Shaping a nanobody against a lipoprotein

A phenylalanine sits on a loop of this target, a lipoprotein, and the starting nanobody surrounds it with both framework and CDR1 side chains. All structures and binding changes here are computed, not measured.

Target: MRRITLLALTLAPLACQAVQLTDDFALMVDLNLASDYRTRGISQTQNDPAAQAGATLAHSSGLYAGAWTSNVDFGFGLKTRQEVDYYAGWYWQATDAVSLDLGYIKYTYPRESQFNMSEAYALLNAYGFKLGAYYSNDASTLFGEDQDSLYSYVGYETRLPLEVGLELRYGRMDFKDPMFWSHSGESTDDYREWEAKLTRDFVGVTWGLSYVDTNLSESECASNYGFTDVCTATWVASVSKSF

Starting nanobody: QVQLVESGGGLVQAGGSLRLSCAVSGRTFRLFLLGWFRQAPGKEREFVATINGSDGSTLYADSVKGRFTISRDTAKNMVFLQMNSLKIEDTALYYCAVGAGSDDDDTDEESVYAYWGQGTQVTVSS

A model of the two together, with the target as the first chain:
Amino acid sequence: MRRITLLALTLAPLACQAVQLTDDFALMVDLNLASDYRTRGISQTQNDPAAQAGATLAHSSGLYAGAWTSNVDFGFGLKTRQEVDYYAGWYWQATDAVSLDLGYIKYTYPRESQFNMSEAYALLNAYGFKLGAYYSNDASTLFGEDQDSLYSYVGYETRLPLEVGLELRYGRMDFKDPMFWSHSGESTDDYREWEAKLTRDFVGVTWGLSYVDTNLSESECASNYGFTDVCTATWVASVSKSF
Amino acid sequence: QVQLVESGGGLVQAGGSLRLSCAVSGRTFRLFLLGWFRQAPGKEREFVATINGSDGSTLYADSVKGRFTISRDTAKNMVFLQMNSLKIEDTALYYCAVGAGSDDDDTDEESVYAYWGQGTQVTVSS
């Protein structure tokens, strides 16, 4: 009849689990606790823990819509403490090993709506390999003007012995305008980031341990995010559950 | 750290024009409000103008509307204040400031601005 594999938006394909509501509709709910909320290598919580939840409603045609939320902390007296994302898309399982996901996501920050942005995305999964692209025409410059951005990545997901999952990602965040400045004053409009993650189901939840890093120097990191340590290498522990 | 350095101040005759510049270094973490304040001798610092980088909207103090224009150059990380038809009462130390401002904040309030420059002196003579 139908097979719906839903893609969670932010960090990893979270679950194939779903609750079948009717013949044509399924609901996926995802909960996650992480020691650090990293998006494309950058901490959204100043390296502090995050609690995250998402819900996706999927139709047998492959169409889906959902919402996702996390706490955030950007410092500097900013009042927002929450990110709420809304997304919709179309998922197509072309073969047992190949799938395509096309969609749109709106990132919102209640109380700080100037941080809101949106992306259109295309994700290809083939034989454990992943290719992704996220394009925005309303990403912000450092002064808040709209600009184009493109996040793209390659990834690989496989199973290791002892029921351990391995997930790898290498990505590039590319902006049209300069976004990072070195100590010497040189600017750049892109950065690279990577993650290696081990997962294992144990005692009814999924445990994760990730190594996350970027190629941004401390000066480049601080020149955008205001802190030197939100772009540096870190370990992220997580516990997740899907229903 | 974020640093702001104002320049372009000086002595100018009433009716004249002056353009202030503010160079932002050490970068701003998505602080989209860019503003100018001024402080005359013996008076409290007062709002002059602000621009919201996210939507380009501006706000001016009533005393400067129609005479002053705030603008920015994002490629050079600079903000400007064009001051025309200057009056003696415009004499003040002018400060550049950056802030984020929540959706419910008044952008003409000092408390919204996180980083401040040292100021540049504007003196208007008769």
């Amino acid at each position: 009849m139908r097979r719906i594999t839903l893609l969670a938006l932010t960090l990893a394909p979270l679950a194939c689990q779903a609750v079948q509501l009717t013949d044509d509709f399924a609901l996926m709910v995802d909960l996650n606790l992480a020691s650090d909320y990293r998006t494309r290598g950058i901490s959204q919580t100043q390296n502090d823990p995050a609690a995250q939840a998402g819900a996706t409603l999927a139709h047998s045609s492959g169409l889906y819509a959902g919402a996702w939320t996390s706490n955030v902390d950007f410092g500097f007296g900013l009042k927002t403490r929450q990110e709420v994302d809304y997304y919709a898309g179309w998922y197509w399982q072309a073969t047992d090993a190949v799938s395509l996901d096309l969609g749109y996501i709106k990132y919102t920050y209640p109380r700080e709506s100037q941080f809101n942005m949106s992306e259109a995305y295309a994700l290809l999964n083939a034989y454990g390999f992943k290719l992704g692209a996220y394009y925005s025409n309303d990403a912000s410059t450092l002064f808040g003007e709209d600009q184009d951005s493109l996040y793209s990545y390659v990834g690989y997901e496989t199973r290791l012995p002892l029921e351990v999952g391995l997930e790898l990602r290498y990505g590039r965040m590319d902006f049209k305008d300069p976004m990072f400045w070195s100590h010497s004053g040189e600017s750049t409009d892109d950065y690279r980031e990577w993650e290696a993650k081990l997962t294992r189901d144990f005692v009814g939840v999924t445990w994760g341990l990730s190594y996350v890093d970027t190629n941004l120097s401390e000066s480049e990191c601080a020149s955008n995010y205001g802190f030197t340590d939100v772009c540096t290498a870190t370990w992220v522990a997580s516990v997740s559950k899907s229903f | 750290q974020v640093q702001l350095v104002e320049s372009g101040g000086g002595l100018v005759q009433a009716g004249g024009s002056l353009r202030l510049s503010c160079a932002v270094s050490g970068r701003t973490f998505r602080l989209f409000l860019l503003g100018w304040f001024r402080q005359a001798p013996g008076k409290e610092r007062e709002f002059v103008a602000t621009i919201n980088g996210s939507d380009g909207s501006t706000l001016y103090a009533d005393s400067v509307k129609g005479r002053f224009t705030i603008s920015r150059d994002t490629a050079k990380n600079m903000v400007f204040l064009q001051m025309n038809s200057l009056k003696i009462e415009d004499t003040a130390l002018y400060y550049c400031a950056v802030g984020a401002g929540s959706d419910d904040d008044d952008t003409d309030e000092e408390s919204v601005y996180a980083y401040w420059g040292q100021g540049t002196q504007v003196t208007v003579s008769s």

Residues are numbered sequentially along each chain, not by an antibody scheme. That phenylalanine is the target's F143, met by the binder's V24, F32, L34, T74 and N77. Every substitution is in the binder, and each trial is compared with the reference, the best design so far.

What does L33F/A114Y do, with larger aromatics in CDR1 and CDR3? Prediction: the variant ranks lower. Neither original residue touches the target consistently, and the variant cannot be placed with confidence, so contacts offer no explanation.

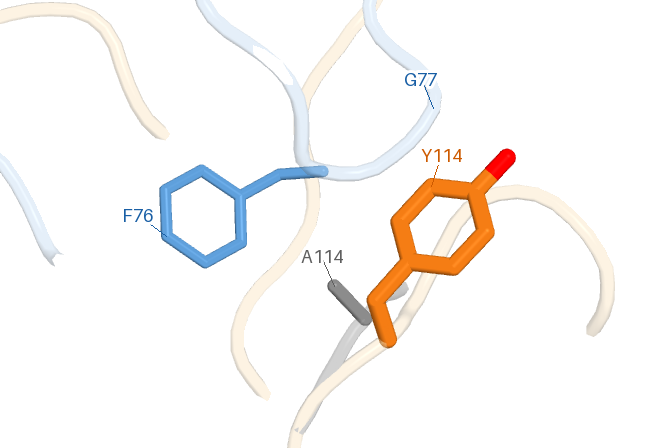
A114Y overlaid on the earlier pose near target F76 and G77, with the old side chain gray, the new one orange and target residues blue. Dashes in these pictures mark polar contacts in a single prediction; some don't hold up in repeat predictions, and the text doesn't count them.

How does T28F/F29Q fare in CDR1? Prediction: it is expected to be a much stronger binder. T28 only grazes the target, whereas F28 rests against target L142. Position 29 trades contacts with target F76, N224, Y225 and G226 for M179 and N224. The pose shifts, giving binder R27 a salt bridge to target D177 and binder R30 a hydrogen bond to target Q44. The gain may owe much to this repositioning. Both substitutions enter the reference.

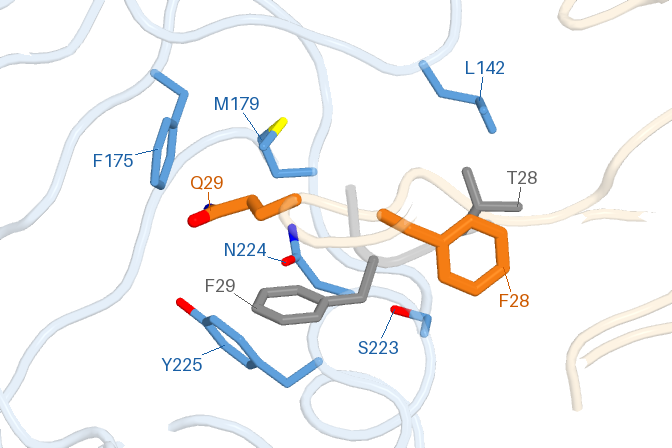
T28F/F29Q near target L142, M179, N224 and Y225, with the old binder overlaid on the new pose.

What about S54Q/D105K, in CDR2 and CDR3? Prediction: the modelled interaction gets weaker. Q54 adds hydrogen bonds to target S140 and the Q114 backbone. However, reversing the charge at 105 removes a salt bridge to target K79, and binder S102 loses that lysine too. These losses may outweigh the new bonds.

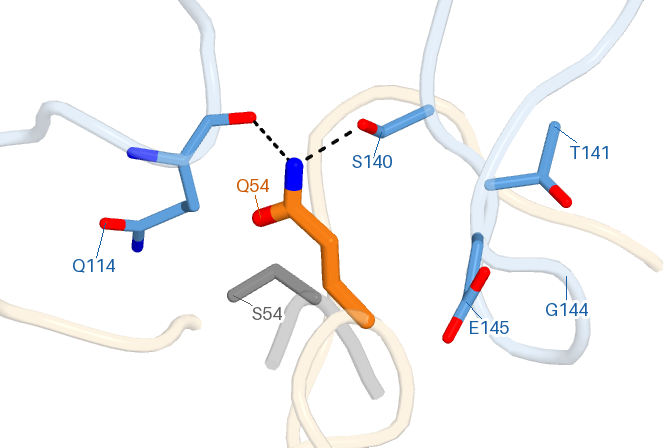
S54Q beside target Q114 and S140.

What happens with F28Q in CDR1? Prediction: it is expected to reduce affinity. The glutamine gives up packing on target L142, instead meeting N224 and bonding to the backbone of A222 and S223. Binder R30 also loses its bond to target Q44. Here, the polar contacts seem a poor exchange for the hydrophobic one.

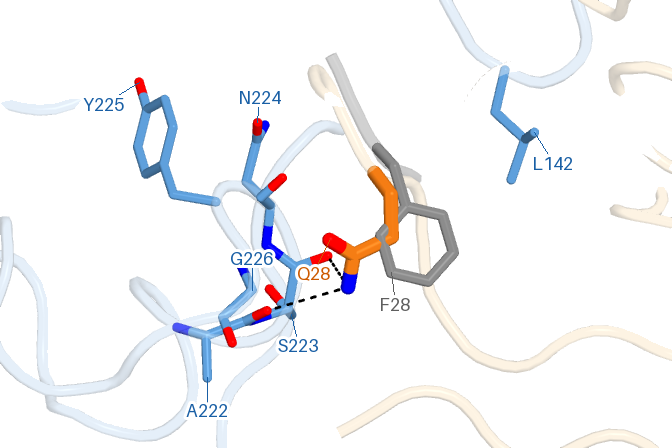
F28Q among target L142, A222, S223 and N224.

How does the CDR1 substitution R30N turn out? Prediction: it ranks far lower. R30 hydrogen-bonds to target Q44 and lies against F74 and F115, while the variant has no reliable pose. Arginine is long, and its flat, charged tip suits aromatic rings, so asparagine probably lacks both the reach and the chemistry.

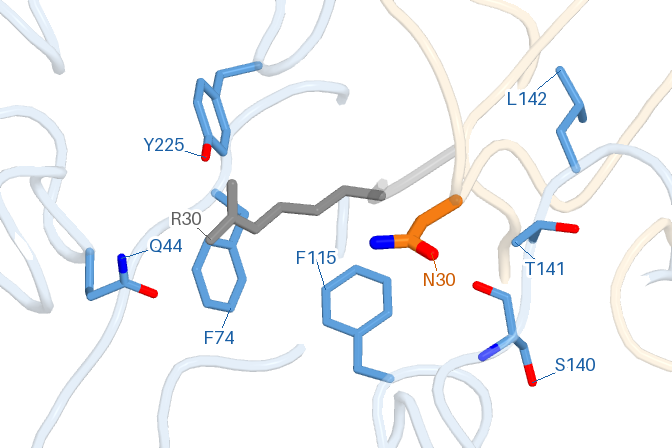
R30N overlaid on the earlier pose near target Q44, F74 and F115.

Where does F32Y/L33F, also in CDR1, land? Prediction: a weaker binder is expected. F32 nestles among target Q114, F115, S140 and T141. Tyrosine gains a hydrogen bond to target Q114 but loses S140 and T141, and binder G101 loses its own bond to that glutamine. F33 hardly reaches the target. The added hydroxyl may unsettle the fit, though it is not tested alone.

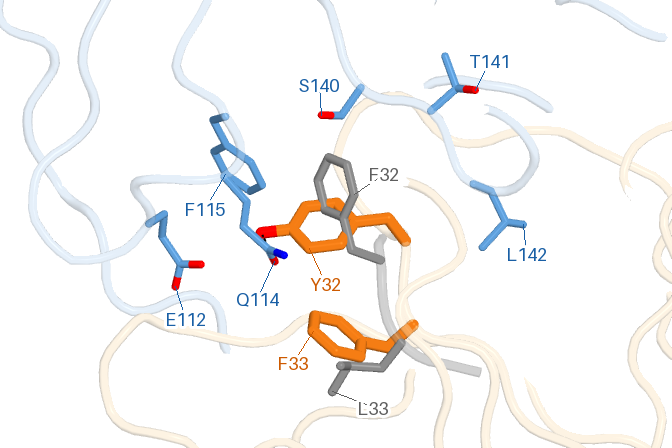
F32Y/L33F near target Q114, F115, S140, T141 and L142.

What does A114Y do by itself in CDR3? Prediction: it is expected to enhance affinity. In this reference, binder A114 already touches target F76. Tyrosine keeps that contact and adds a hydrogen bond to the F76 backbone, plausibly using both its ring and its hydroxyl. Binder R72 gains a bond to the backbone of target F143, while binder R30 loses its bond to target Q44, which therefore looks dispensable. Y114 joins the reference.

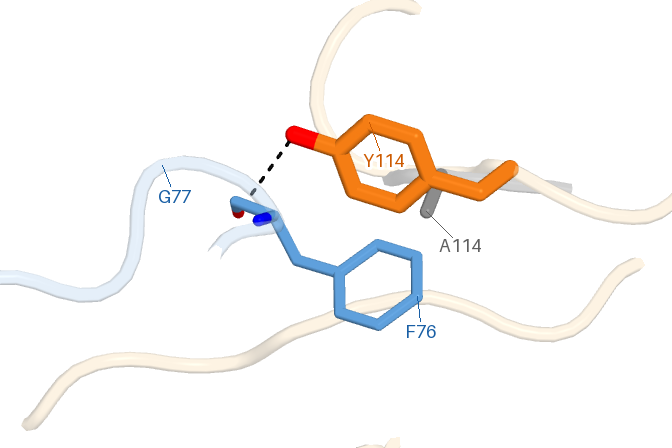
A114Y beside target F76 and G77.

How about Y114D/Y115L in CDR3? Prediction: this pair ranks lower. Both new residues touch target F76, and the backbone hydrogen bond from position 114 moves to target G77. Elsewhere, binder Q29 slips off target Y225. A charged aspartate is probably a poorer neighbor for a phenyl ring than tyrosine, but L115 could share the cost.

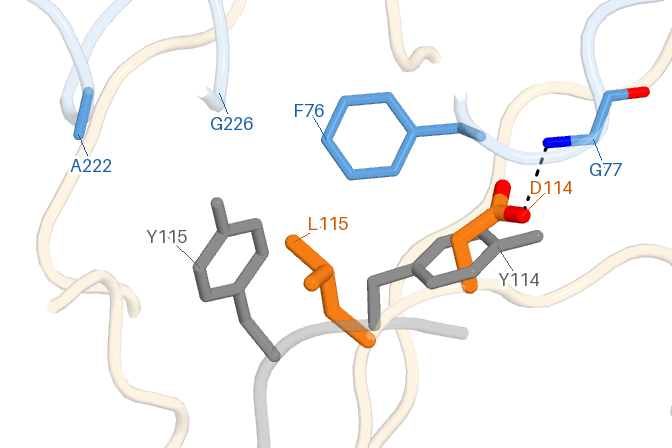
Y114D/Y115L near target F76 and G77.

What follows from F28T, restoring the original CDR1 residue? Prediction: the modelled interaction weakens. F28 packs against target L142 and S223, whereas threonine touches N224 and makes a backbone-to-backbone bond with L142. As with glutamine, losing the ring's packing appears costly in this setting.

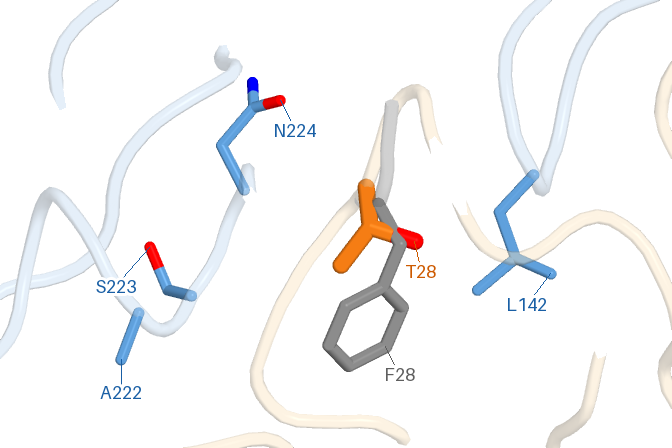
F28T near target L142, S223 and N224.

How does A100L/D104Q fare in CDR3? Prediction: it is expected to be a far weaker binder. A100 sits against target L78, and D104 forms a salt bridge with target R111. No confident pose emerges for the variant. Leucine may crowd a snug spot and glutamine cannot supply the charge, so either could be responsible.

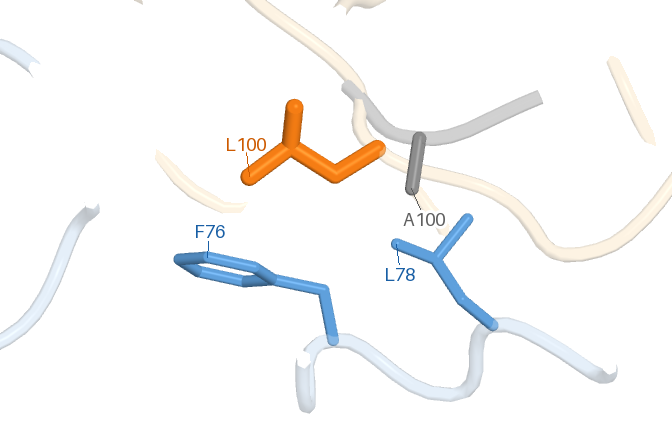
A100L overlaid on the earlier pose near target F76 and L78.

What comes of L31I/L33F in CDR1? Prediction: it ranks much lower. L31 leans on target F76, L33 only brushes L142, and the variant's placement is uncertain. Isoleucine branches closer to the backbone than leucine, which might distort the loop.

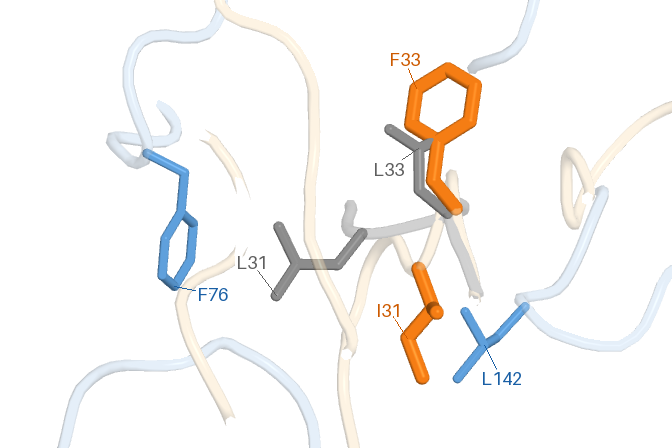
L31I/L33F overlaid on the earlier pose near target F76 and L142.

And L31I/D103S, spanning CDR1 and CDR3? Prediction: the modelled interaction gets much weaker. I31 still reaches target F76. D103 bonds to the backbone of target S113 despite the like charge of nearby E112, and serine holds no lasting contact. Any relief from repulsion seems insufficient to offset the lost bond, the change at 31, or both.

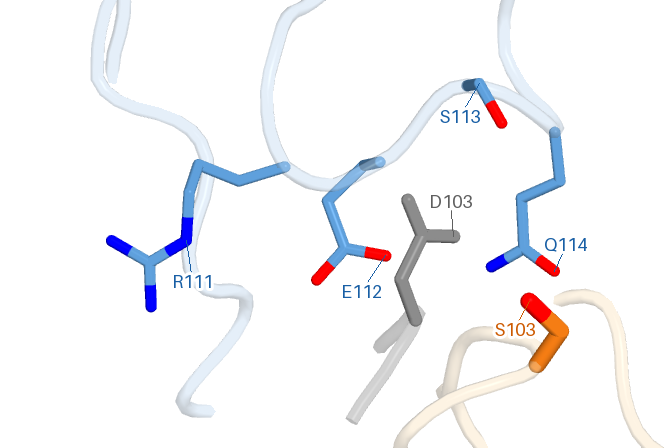
D103S near target R111, E112 and S113.

What is the effect of L31R/F32W in CDR1? Prediction: it is expected to reduce affinity sharply. The substitutions put a charge where leucine meets target F76 and a bulkier ring in the niche by target Q114 and F115. Either might disrupt packing, but without a dependable pose this remains a guess.

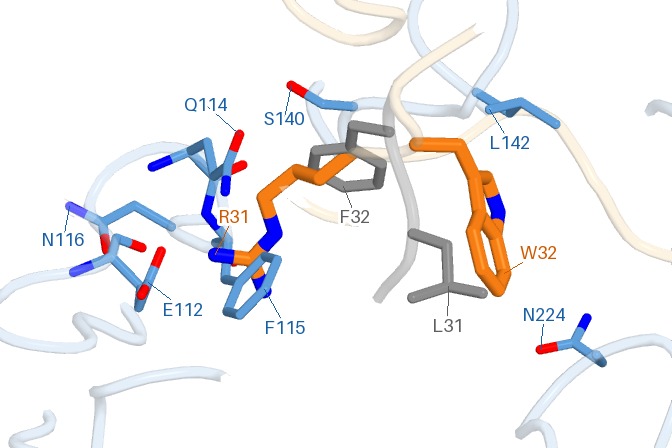
L31R/F32W overlaid on the earlier pose near target Q114, F115 and S140.

Where does the CDR1 pair G26R/L31I fall? Prediction: it ranks far below the reference. G26 skims target L142, F143, W181 and S223, and the variant does not settle into a clear pose. Arginine may lack room, or the loop may need glycine's flexibility. L31I is again a suspect, though never isolated.

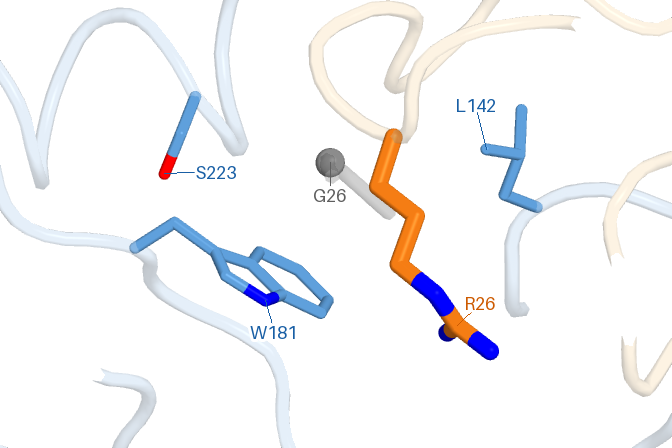
G26R overlaid on the earlier pose near target L142, W181 and S223.

What does F28T/L33F do in CDR1? Prediction: it is expected to be a stronger binder. T28 leaves target L142 and bonds to the backbone of N224, while binder Q29 gains a hydrogen bond to target N224 and packing on F175 and M179. Since F28T alone ranks below the same reference, L33F makes the difference in this pairing. F33 scarcely touches the target, so it may act by reshaping the loop. Both substitutions are kept.

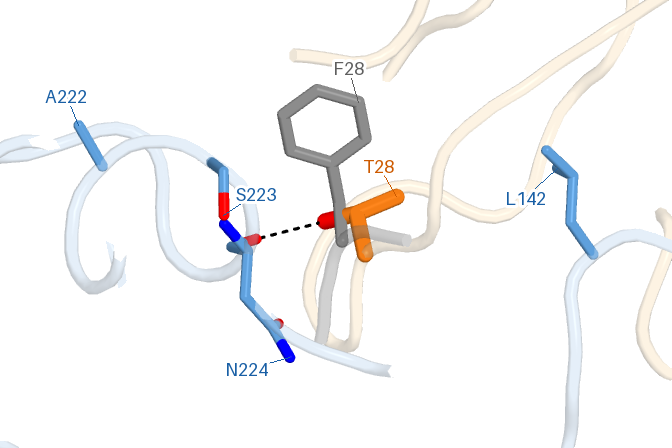
F28T beside target L142, S223 and N224.

This design is the overall best. It differs from the start by F29Q/L33F/A114Y, ranks far higher and has a confidently predicted interface.

Final nanobody: QVQLVESGGGLVQAGGSLRLSCAVSGRTQRLFFLGWFRQAPGKEREFVATINGSDGSTLYADSVKGRFTISRDTAKNMVFLQMNSLKIEDTALYYCAVGAGSDDDDTDEESVYYYWGQGTQVTVSS

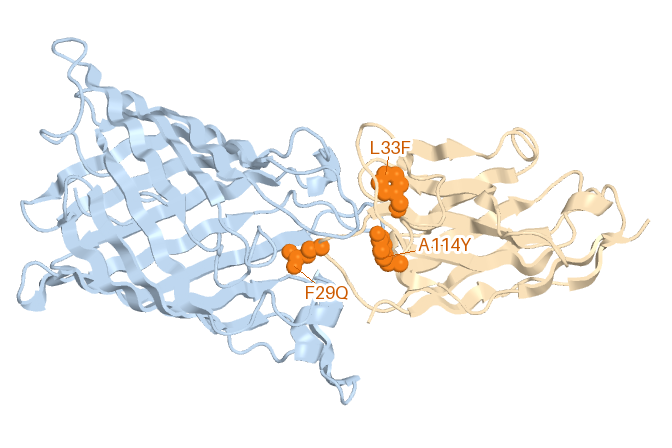
The final complex, with the target pale blue, the binder pale orange and side chains that differ from the start as orange spheres.

The predictions favor a binder that covers this target's aromatic and hydrophobic residues and hydrogen-bonds to the backbone around them. Target L142 and F143 are held by binder V24, L34, R72, T74, N77 and V98. Target F76 suits leucine at binder position 31 and tyrosine at 114. Long arginines serve at 27, opposite target D177, and at 30, against target F74. Glutamine at 29 bonds to target N224 and Y225, phenylalanine at 32 fits beside target Q114 and F115, and aspartate at 103 grips target S113. Position 28 depends on context, favoring phenylalanine with L33 but doing well as threonine with F33.

The clearest thing to avoid is shortening R30 to asparagine. Paired substitutions also counsel against adding bulk at 26, 32 or 100, replacing L31, or removing the acids at 103 to 105, although their individual costs are unresolved.